Interviewer: The surface this nanobody covers takes in a helix, nearby strands and a loop of an HTH domain-containing protein from Clostridium perfringens.

The target sequence is MLRNKEKQVFLFFTNNKGESVTSKKVADELKISDCTIRNYIKLLHDVLIKNGAEIISKKDQGYILRINNNLNFNTFIQKNNINSIKKINWIV

The starting nanobody is EVQLVESGGGLVQAGGSLGLSCSASGLTFRLSSFGWYRQAPGKQREFVARINLYGIAFYADTVKGRFTISRDNAKNTVYLQMNSLKPEDTAVYYCSSLDKDMHEYWGQGTLVTVSS

Predicted complex (target, then binder):
């Protein structure tokens, strides 16, 4: 189950549709330290890997969300109420 | 230095079976996830199968039911058992790892040719 800050970080990945997301960009948008964002990304990865997805660190390019199983991933999205992504992104 | 070495590729008749192995060194195997990807001539590399550190496997729709990915933490080896092979499965198969820090590594690949 994702917590609120983890959901906010996750939305950057889902809204970028597989493009890289830098910790600096997320940190700037969420007004928290780059180090804190990197810790959230690692926590998010640990949750995603059980749910058909993973995050890949690309040196000097940022992070990429990779989906290995659409069914498991979509089930995870629904269980975490990510269907309200538009409202969360609007607030961010 | 992380090294992934694939083996087991070769020529096989359509309908046949082939087992691939990927030997990994230089990483914490039990905390890593692994996968198989393939690239046919003139095509983009595509996902085949992935297995996480918990032993949970995920498959591309095109191979589901025919291919089985597994891992042996004691031998630091990942396997891909390929059954009911089709000419469309002909490709270079690459082993991939994602370590505990989300860094990705690739092997050099092993060629699988499925003849009709």
């Amino acid at each position: 189950m994702l917590r609120n800050k983890e959901k906010q970080v996750f939305l950057f990945f889902t809204n970028n549709k597989g493009e890289s997301v830098t910790s600096k960009k997320v940190a700037d948008e969420l007004k928290i330290s780059d180090c804190t964002i990197r810790n959230y990304i690692k926590l998010l990865h640990d949750v995603l890997i059980k749910n058909g997805a993973e995050i890949i660190s690309k040196k000097d390019q940022g992070y990429i969300l990779r989906i290995n199983n659409n069914l498991n991933f979509n089930t995870f999205i629904q269980k975490n109420n990510i269907n309200s992504i538009k409202k969360i992104n609007w607030i961010v | 230095e992380v090294q992934l070495v694939e083996s087991g590729g070769g020529l096989v008749q359509a309908g046949g079976s082939l087992g691939l192995s990927c030997s990994a060194s230089g990483l914490t195997f039990r905390l890593s996830s692994f996968g198989w990807y393939r690239q046919a001539p003139g095509k983009q590399r595509e996902f085949v199968a992935r297995i996480n550190l918990y032993g949970i496997a995920f498959y591309a729709d095109t191979v589901k039911g025919r291919f089985t990915i597994s891992r042996d933490n004691a031998k630091n080896t990942v396997y891909l058992q390929m059954n009911s092979l089709k000419p469309e499965d002909t490709a270079v198969y690459y082993c991939s790892s994602l370590d505990k820090d989300m860094h990705e590594y690739w092997g050099q690949g092993t060629l699988v040719t499925v003849s009709s």

Residues are numbered sequentially along each chain, not by an antibody scheme. What lies on that surface?

Designer: The target's helix offers hydrophobic Ile49, the strands mix Ile55 and Ile56 with charged Glu54 and Arg66, and the loop carries Asn68 and Asn69. All structures and binding changes here are computed, not measured.

Interviewer: Should the first step, Arg30Ser with Phe58Tyr, go into affinity maturation?

Designer: No, predicted binding falls sharply. The binder's Arg30 has no stable contact, while its Phe58 rests on the target's Gly52, Asn68 and Asn69. The variant has no reliable docking position, so contacts cannot tell us which mutation matters.

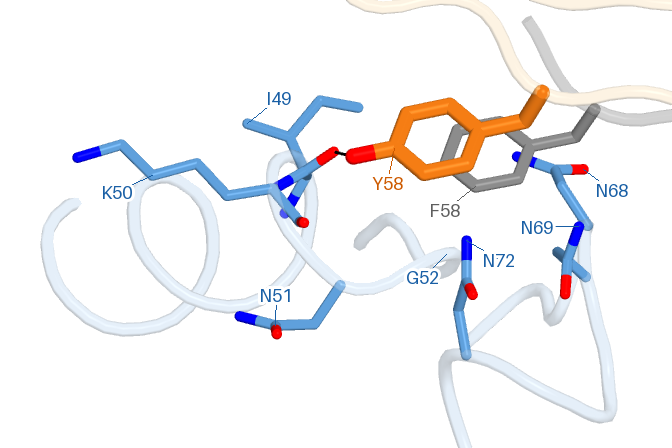
Phe58Tyr near target Gly52, Asn68 and Asn69, with the old side chain gray, the new one orange and target residues blue. Throughout, dashed lines are the polar contacts of just the one model drawn; some don't hold up in repeat predictions, and the text doesn't count them.

Interviewer: Suppose I claim that Asn52Thr, Phe58Tyr, Met102Leu and His103Asp together beat the starting design. Do you agree?

Designer: I disagree; the prediction is far worse. The binder's Asn52 hydrogen-bonds to the backbone of target Ile49, and its Met102 lies against target Ile41, Lys42, His45 and Ile55. Both change along with the other two, and no clear complex emerges to separate their effects.

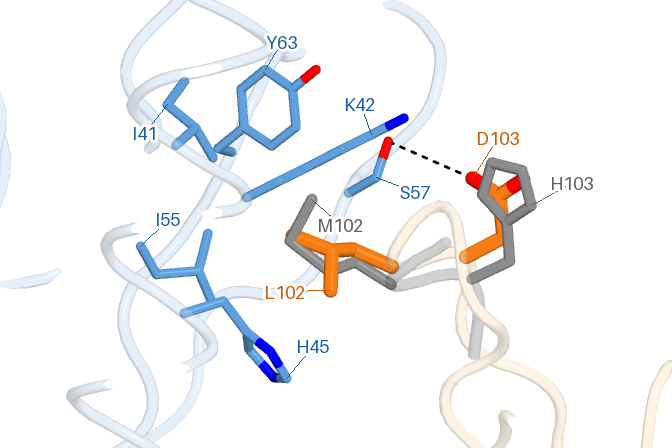
Met102Leu and His103Asp near target His45, Ile55 and Ser57.

Interviewer: Does Met102Ile alone help, hurt or do nothing?

Designer: It hurts predicted binding badly, leaving the placement uncertain. Besides filling a largely hydrophobic patch, this CDR3 methionine forms a backbone-to-backbone hydrogen bond with target Ser57. Isoleucine is also hydrophobic, but branches right beside the backbone, which may fit poorly here.

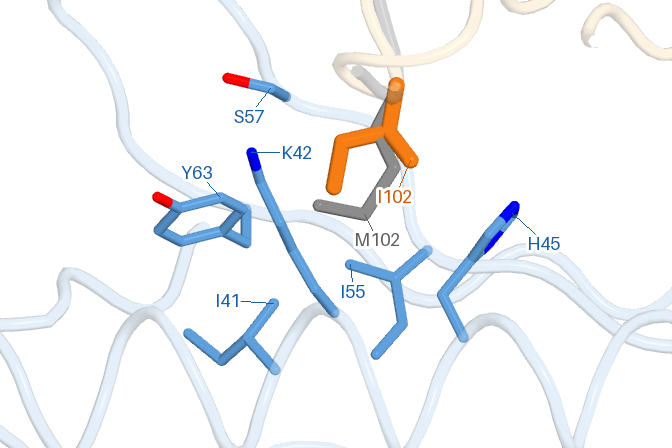
Met102Ile near target Ile41, His45, Ile55 and Ser57.

Interviewer: Is a variant with Arg50Lys, Phe58Tyr, Met102Ile and His103Asn worth synthesizing for tighter binding?

Designer: No, it is expected to bind far worse, and it docks unreliably. Lysine keeps the charge behind binder Arg50's salt bridge to target Glu54, though with less reach. Met102Ile, already costly alone, could account for the result.

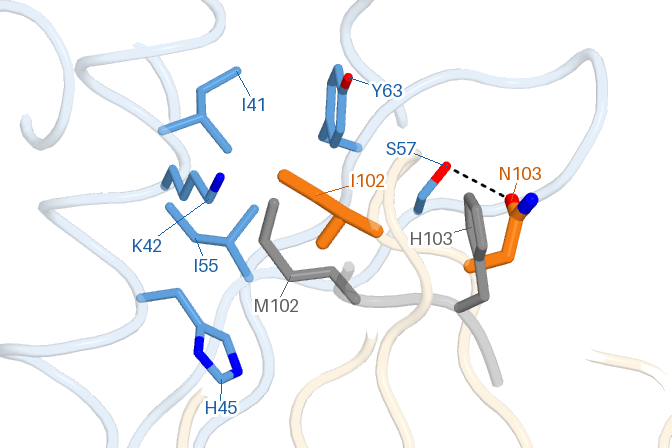
Met102Ile and His103Asn near target Lys42, His45 and Ser57.

Interviewer: Would you take Phe58Leu with Tyr59Lys into maturation?

Designer: No, the pair seems to weaken binding in the prediction. Leucine removes the binder's flat ring from the target's Asn68 loop, and lysine adds charge at a position without a lasting contact. With no trustworthy complex, either could be responsible.

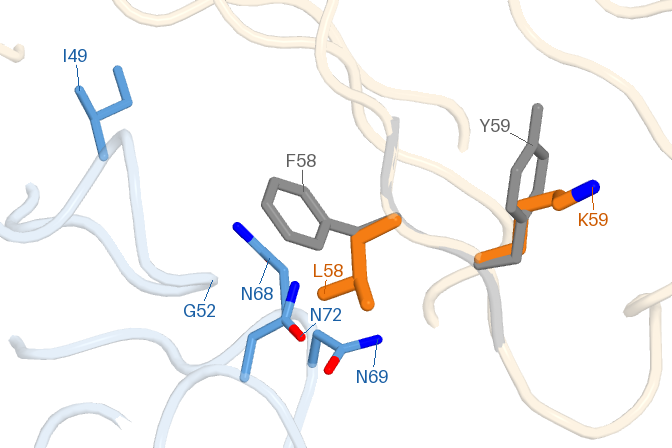
Phe58Leu and Tyr59Lys, laid onto the earlier pose, near target Gly52, Asn68 and Asn69.

Interviewer: Agree or disagree: Ser33Phe, Arg50Lys, Leu98Met and Glu104Gln make a better binder.

Designer: Disagree; it is modelled as far worse, without a settled orientation. The binder's Glu104 forms salt bridges with target Lys58 and Arg66, which neutral glutamine cannot do. The other mutations all alter residues around target Glu54, so the blame stays unassigned.

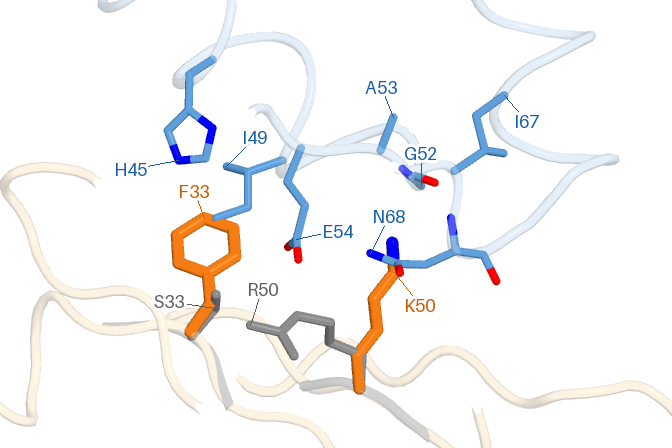
Arg50Lys and Ser33Phe, laid onto the earlier pose, near target Ile49 and Glu54.

Interviewer: How do you rate Ile56Asp in the binder's CDR2?

Designer: It hurts predicted binding. Neither side chain holds a contact with the target, but nearby binder Phe58 loses its packing against target Asn68. The new charge may disturb CDR2 indirectly.

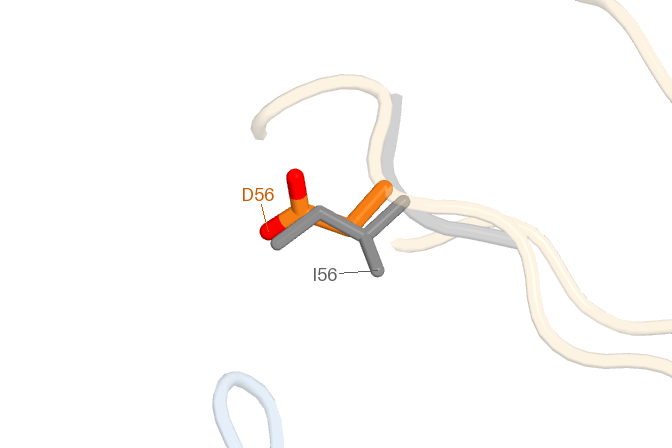
Ile56Asp, with no target residue close enough to be drawn.

Interviewer: Is Tyr54Glu with Glu104Ile worth making?

Designer: No, computed binding is much weaker, and no convincing complex forms. The binder gives up a ring that leans on target Lys50 and the acid that pairs with target Lys58 and Arg66. Either loss might matter.

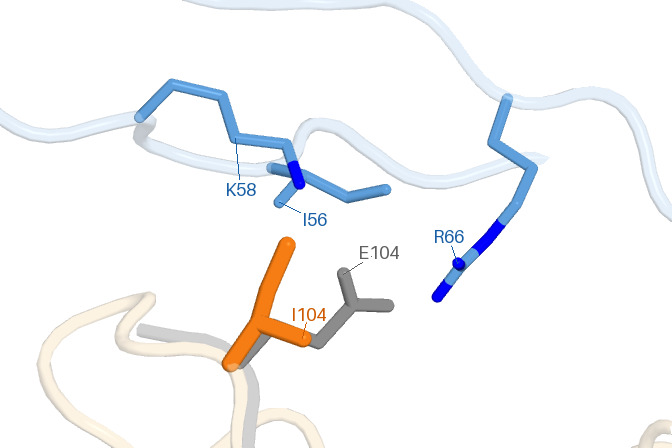
Glu104Ile, laid onto the earlier pose, near target Ile56, Lys58 and Arg66.

Interviewer: Should Leu53Glu, Tyr54Glu, Met102Trp and Glu104Asp go forward?

Designer: No, they are predicted to undermine binding severely. The binder's Leu53 covers target Ile49, an unlikely partner for an acid. Tryptophan may crowd the patch by target His45, and aspartate shortens the reach to target Arg66. These are guesses, since the docking is unresolved.

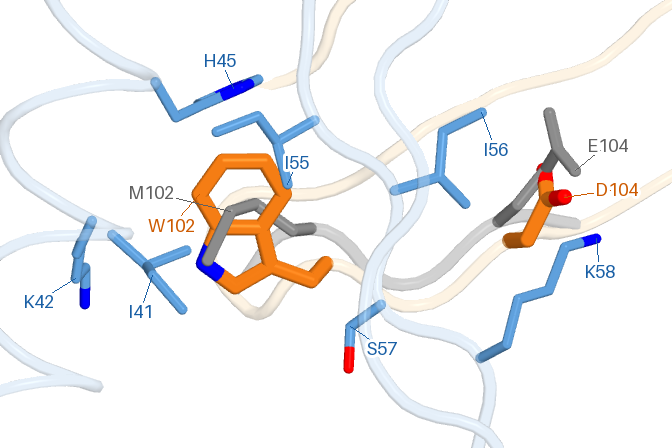
Met102Trp and Glu104Asp, laid onto the earlier pose, near target His45, Ile56 and Lys58.

Interviewer: I claim that Ser32Asn with Asn52Thr improves on the start. Do you agree?

Designer: I agree; it is predicted to bind better and becomes the best design so far. Binder position 32 stays out of contact. Thr52 loses asparagine's backbone hydrogen bond but still rests on target Ile49, which may suit its methyl group. The binder's Met102 also gains target Tyr63. Neither mutation can take sole credit.

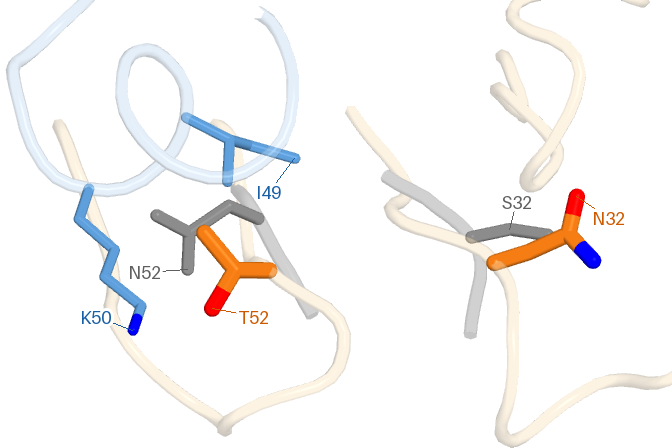
Asn52Thr and Ser32Asn near target Ile49 and Lys50.

Interviewer: On that design, is Ser33His helpful, harmful or neutral?

Designer: Helpful in the prediction, so it is kept. In CDR1, serine only grazes target Ile49 and Glu54, whereas histidine settles against Ile49. The binder also gains hydrogen bonds from Tyr37 to target Glu54 and from Tyr54 to target Asp46, and its Ile56 meets target Lys50. Filling a gap seems to seat the whole face better.

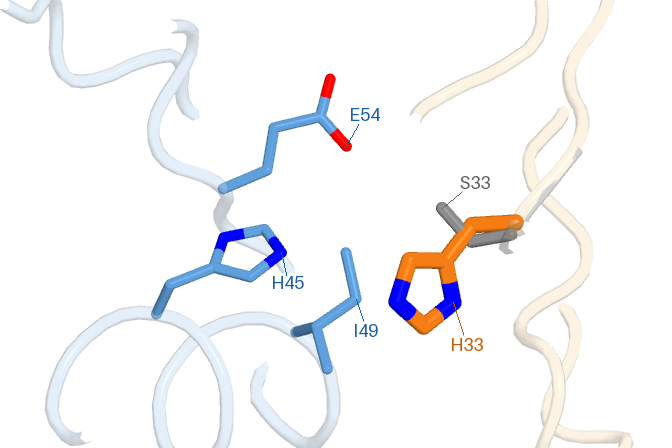
Ser33His near target His45, Ile49 and Glu54.

Interviewer: Would you synthesize His33Tyr, Arg50Ala, Phe58Arg and Leu98Phe together?

Designer: No, expected binding drops steeply, with no dependable placement. Alanine removes the salt bridge to target Glu54, arginine replaces a ring nestled around target Gly52, and the other two add bulk by target Ile49 and His45. Any could contribute.

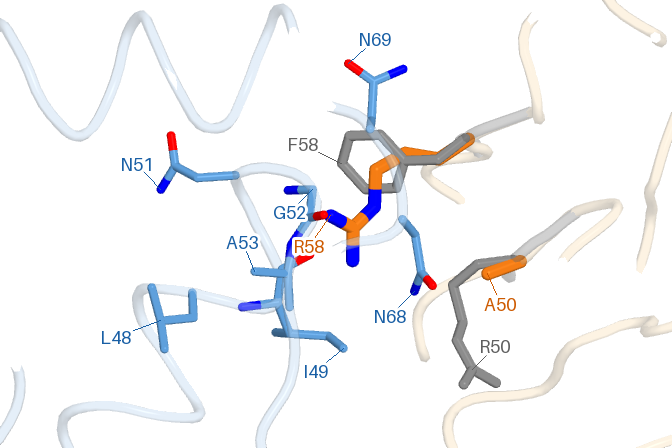
Phe58Arg and Arg50Ala, laid onto the earlier pose, near target Ile49, Gly52 and Asn69.

Interviewer: Do Phe34Met, Phe58Tyr, Tyr59Thr and Met102Leu belong in maturation?

Designer: Yes, they raise predicted binding, and all join the best design so far. The binder's Tyr58 trades some packing for a hydrogen bond to the backbone of target Ile49, Thr59 gains a backbone hydrogen bond with target Asn69, and Met34 makes no firm contact. Leu102 lets go of target Ile41 and Lys42 but keeps His45, Ile55, Ile56, Tyr63 and the Ser57 bond. Phe58Tyr and Met102Leu both appear in earlier losing combinations, so context evidently matters.

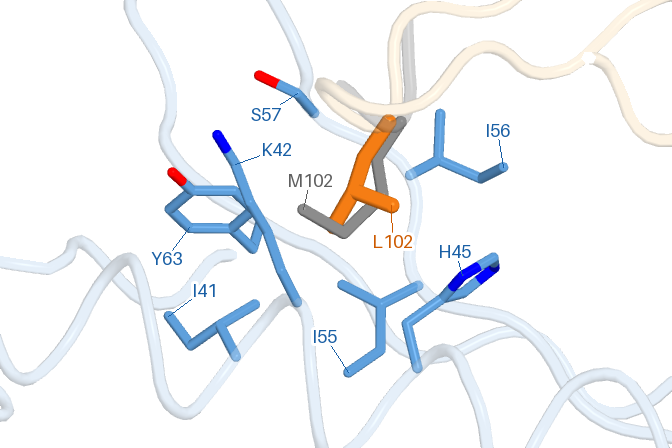
Met102Leu near target His45, Ile55, Ile56, Ser57 and Tyr63.

Interviewer: Agree or disagree: reverting with Tyr58Phe gives a better binder.

Designer: Disagree; it is predicted to be worse. Phenylalanine touches target Ile49 and Lys50 but cannot make the hydrogen bond, and binder Tyr54 loses target Asp46 and Lys50. New contacts with target Arg66 and Asn69 apparently do not compensate. This step isolates the hydroxyl as useful in this background.

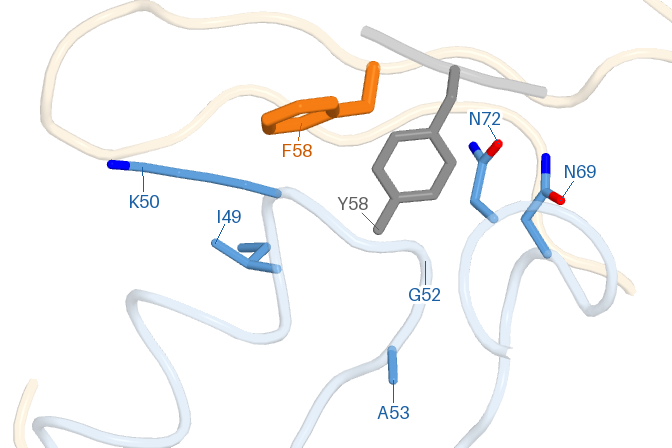
Tyr58Phe near target Ile49, Lys50 and Gly52.

Interviewer: What is your rating for Leu98Phe?

Designer: It hurts greatly in the model. The binder's leucine fits among target His45, Glu54 and Ile56. Phenylalanine loses His45, and binder Glu104 comes off target Ile56, suggesting that the rigid ring is the wrong shape.

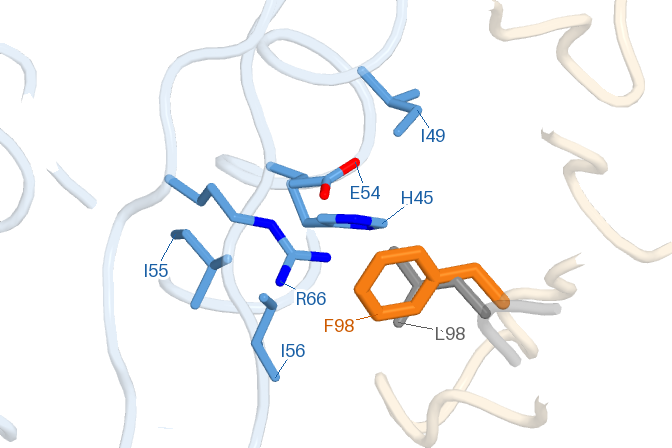
Leu98Phe near target His45, Glu54 and Ile56.

Interviewer: Is Tyr54His worth making for tighter binding?

Designer: Probably not; predicted binding is about unchanged, so tyrosine stays. Histidine gives up the hydrogen bond to target Asp46 and only brushes Lys50. Those contacts seem dispensable, so losing them probably does not explain the Tyr58Phe result.

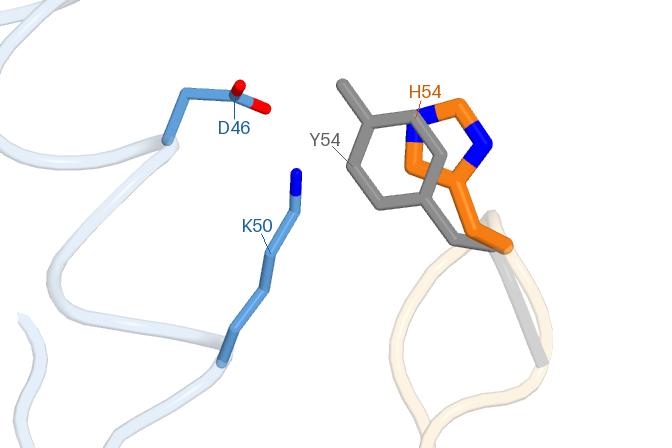
Tyr54His near target Asp46 and Lys50.

Interviewer: Should Arg30Ser, His33Ser, Thr59Tyr and His103Asp be carried forward?

Designer: No, modelled binding is far weaker. The binder's Asp103 gains a hydrogen bond to target Ser57 and touches Lys59, while Ser30 remains out of contact. But binder positions 33 and 52 lose target Ile49, and position 59 loses target Asn69. Undoing the helpful Ser33His plausibly contributes.

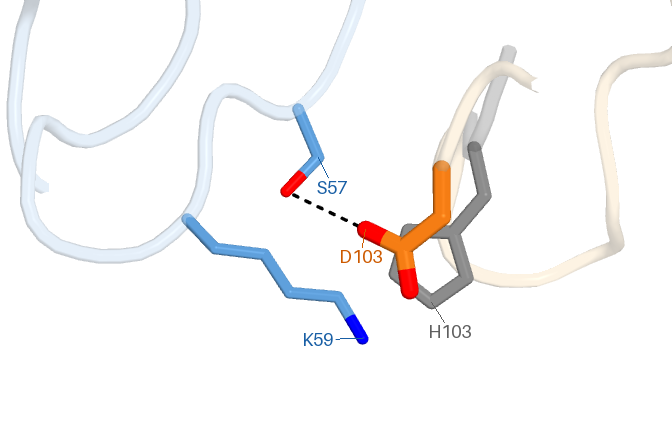
His103Asp near target Ser57 and Lys59.

Interviewer: I claim that Arg50Trp, Thr59Phe, Leu98Met and Glu104Asp beat the best design so far. Do you agree?

Designer: I disagree; they are computed to be far worse, with no credible docking. Tryptophan cannot form the salt bridge to target Glu54, and aspartate may fall short of target Arg66. The residues facing target Asn69 and His45 change too, so no single cause stands out.

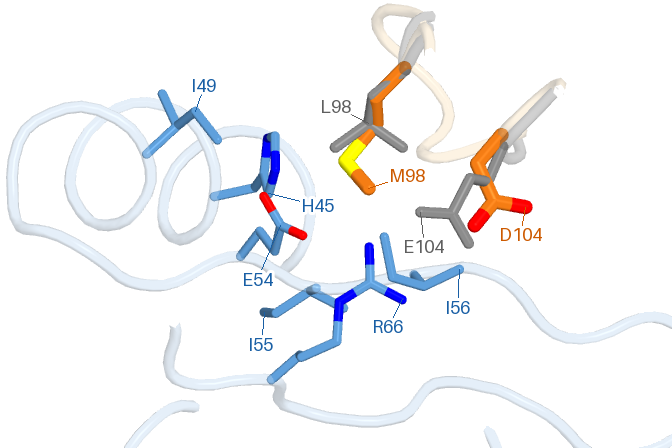
Leu98Met and Glu104Asp, laid onto the earlier pose, near target His45, Ile56 and Arg66.

Interviewer: Does Arg50Val with Tyr58Phe help or hurt?

Designer: It hurts predicted binding heavily, and the binder's placement becomes doubtful. Tyr58Phe alone costs less, so the extra damage points to losing binder Arg50, which bridges to target Glu54 and lies against Ile49.

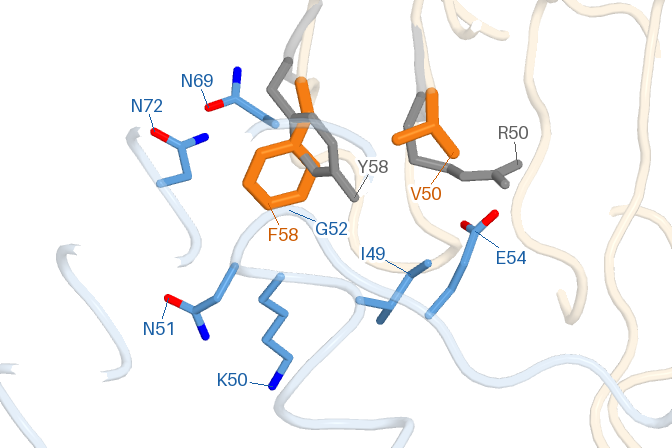
Tyr58Phe and Arg50Val, laid onto the earlier pose, near target Ile49, Gly52 and Glu54.

Interviewer: Which design is best overall?

Designer: The one carrying Ser32Asn, Ser33His, Phe34Met, Asn52Thr, Phe58Tyr, Tyr59Thr and Met102Leu. It is predicted to bind far better than the start, with moderate confidence in its interface.

Its sequence is EVQLVESGGGLVQAGGSLGLSCSASGLTFRLNHMGWYRQAPGKQREFVARITLYGIAYTADTVKGRFTISRDNAKNTVYLQMNSLKPEDTAVYYCSSLDKDLHEYWGQGTLVTVSS

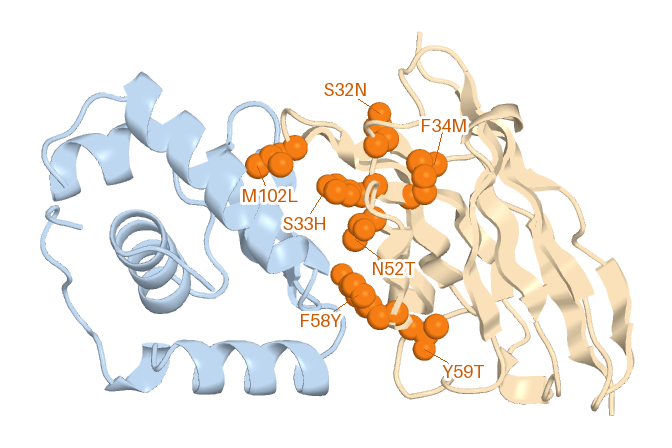
The final complex, with the target pale blue, the binder pale orange and side chains that differ from the start as orange spheres.

Interviewer: So what does this target want from a binder?

Designer: The predictions favor surrounding target Ile49 with binder His33, Arg50 and Thr52, and offering its backbone the hydroxyl of Tyr58. In CDR3 they favor leucine at 98 and leucine or methionine at 102, against the target's His45 and strand isoleucines, with the backbone bond to Ser57 intact.

They also favor keeping binder Arg50 opposite target Glu54 and binder Glu104 opposite target Arg66, although these are only ever changed in combinations. Binder position 54 accepts tyrosine or histidine. The choices they count against are phenylalanine at 98, isoleucine at 102, aspartate at 56 and, in the final design, removing the hydroxyl at 58.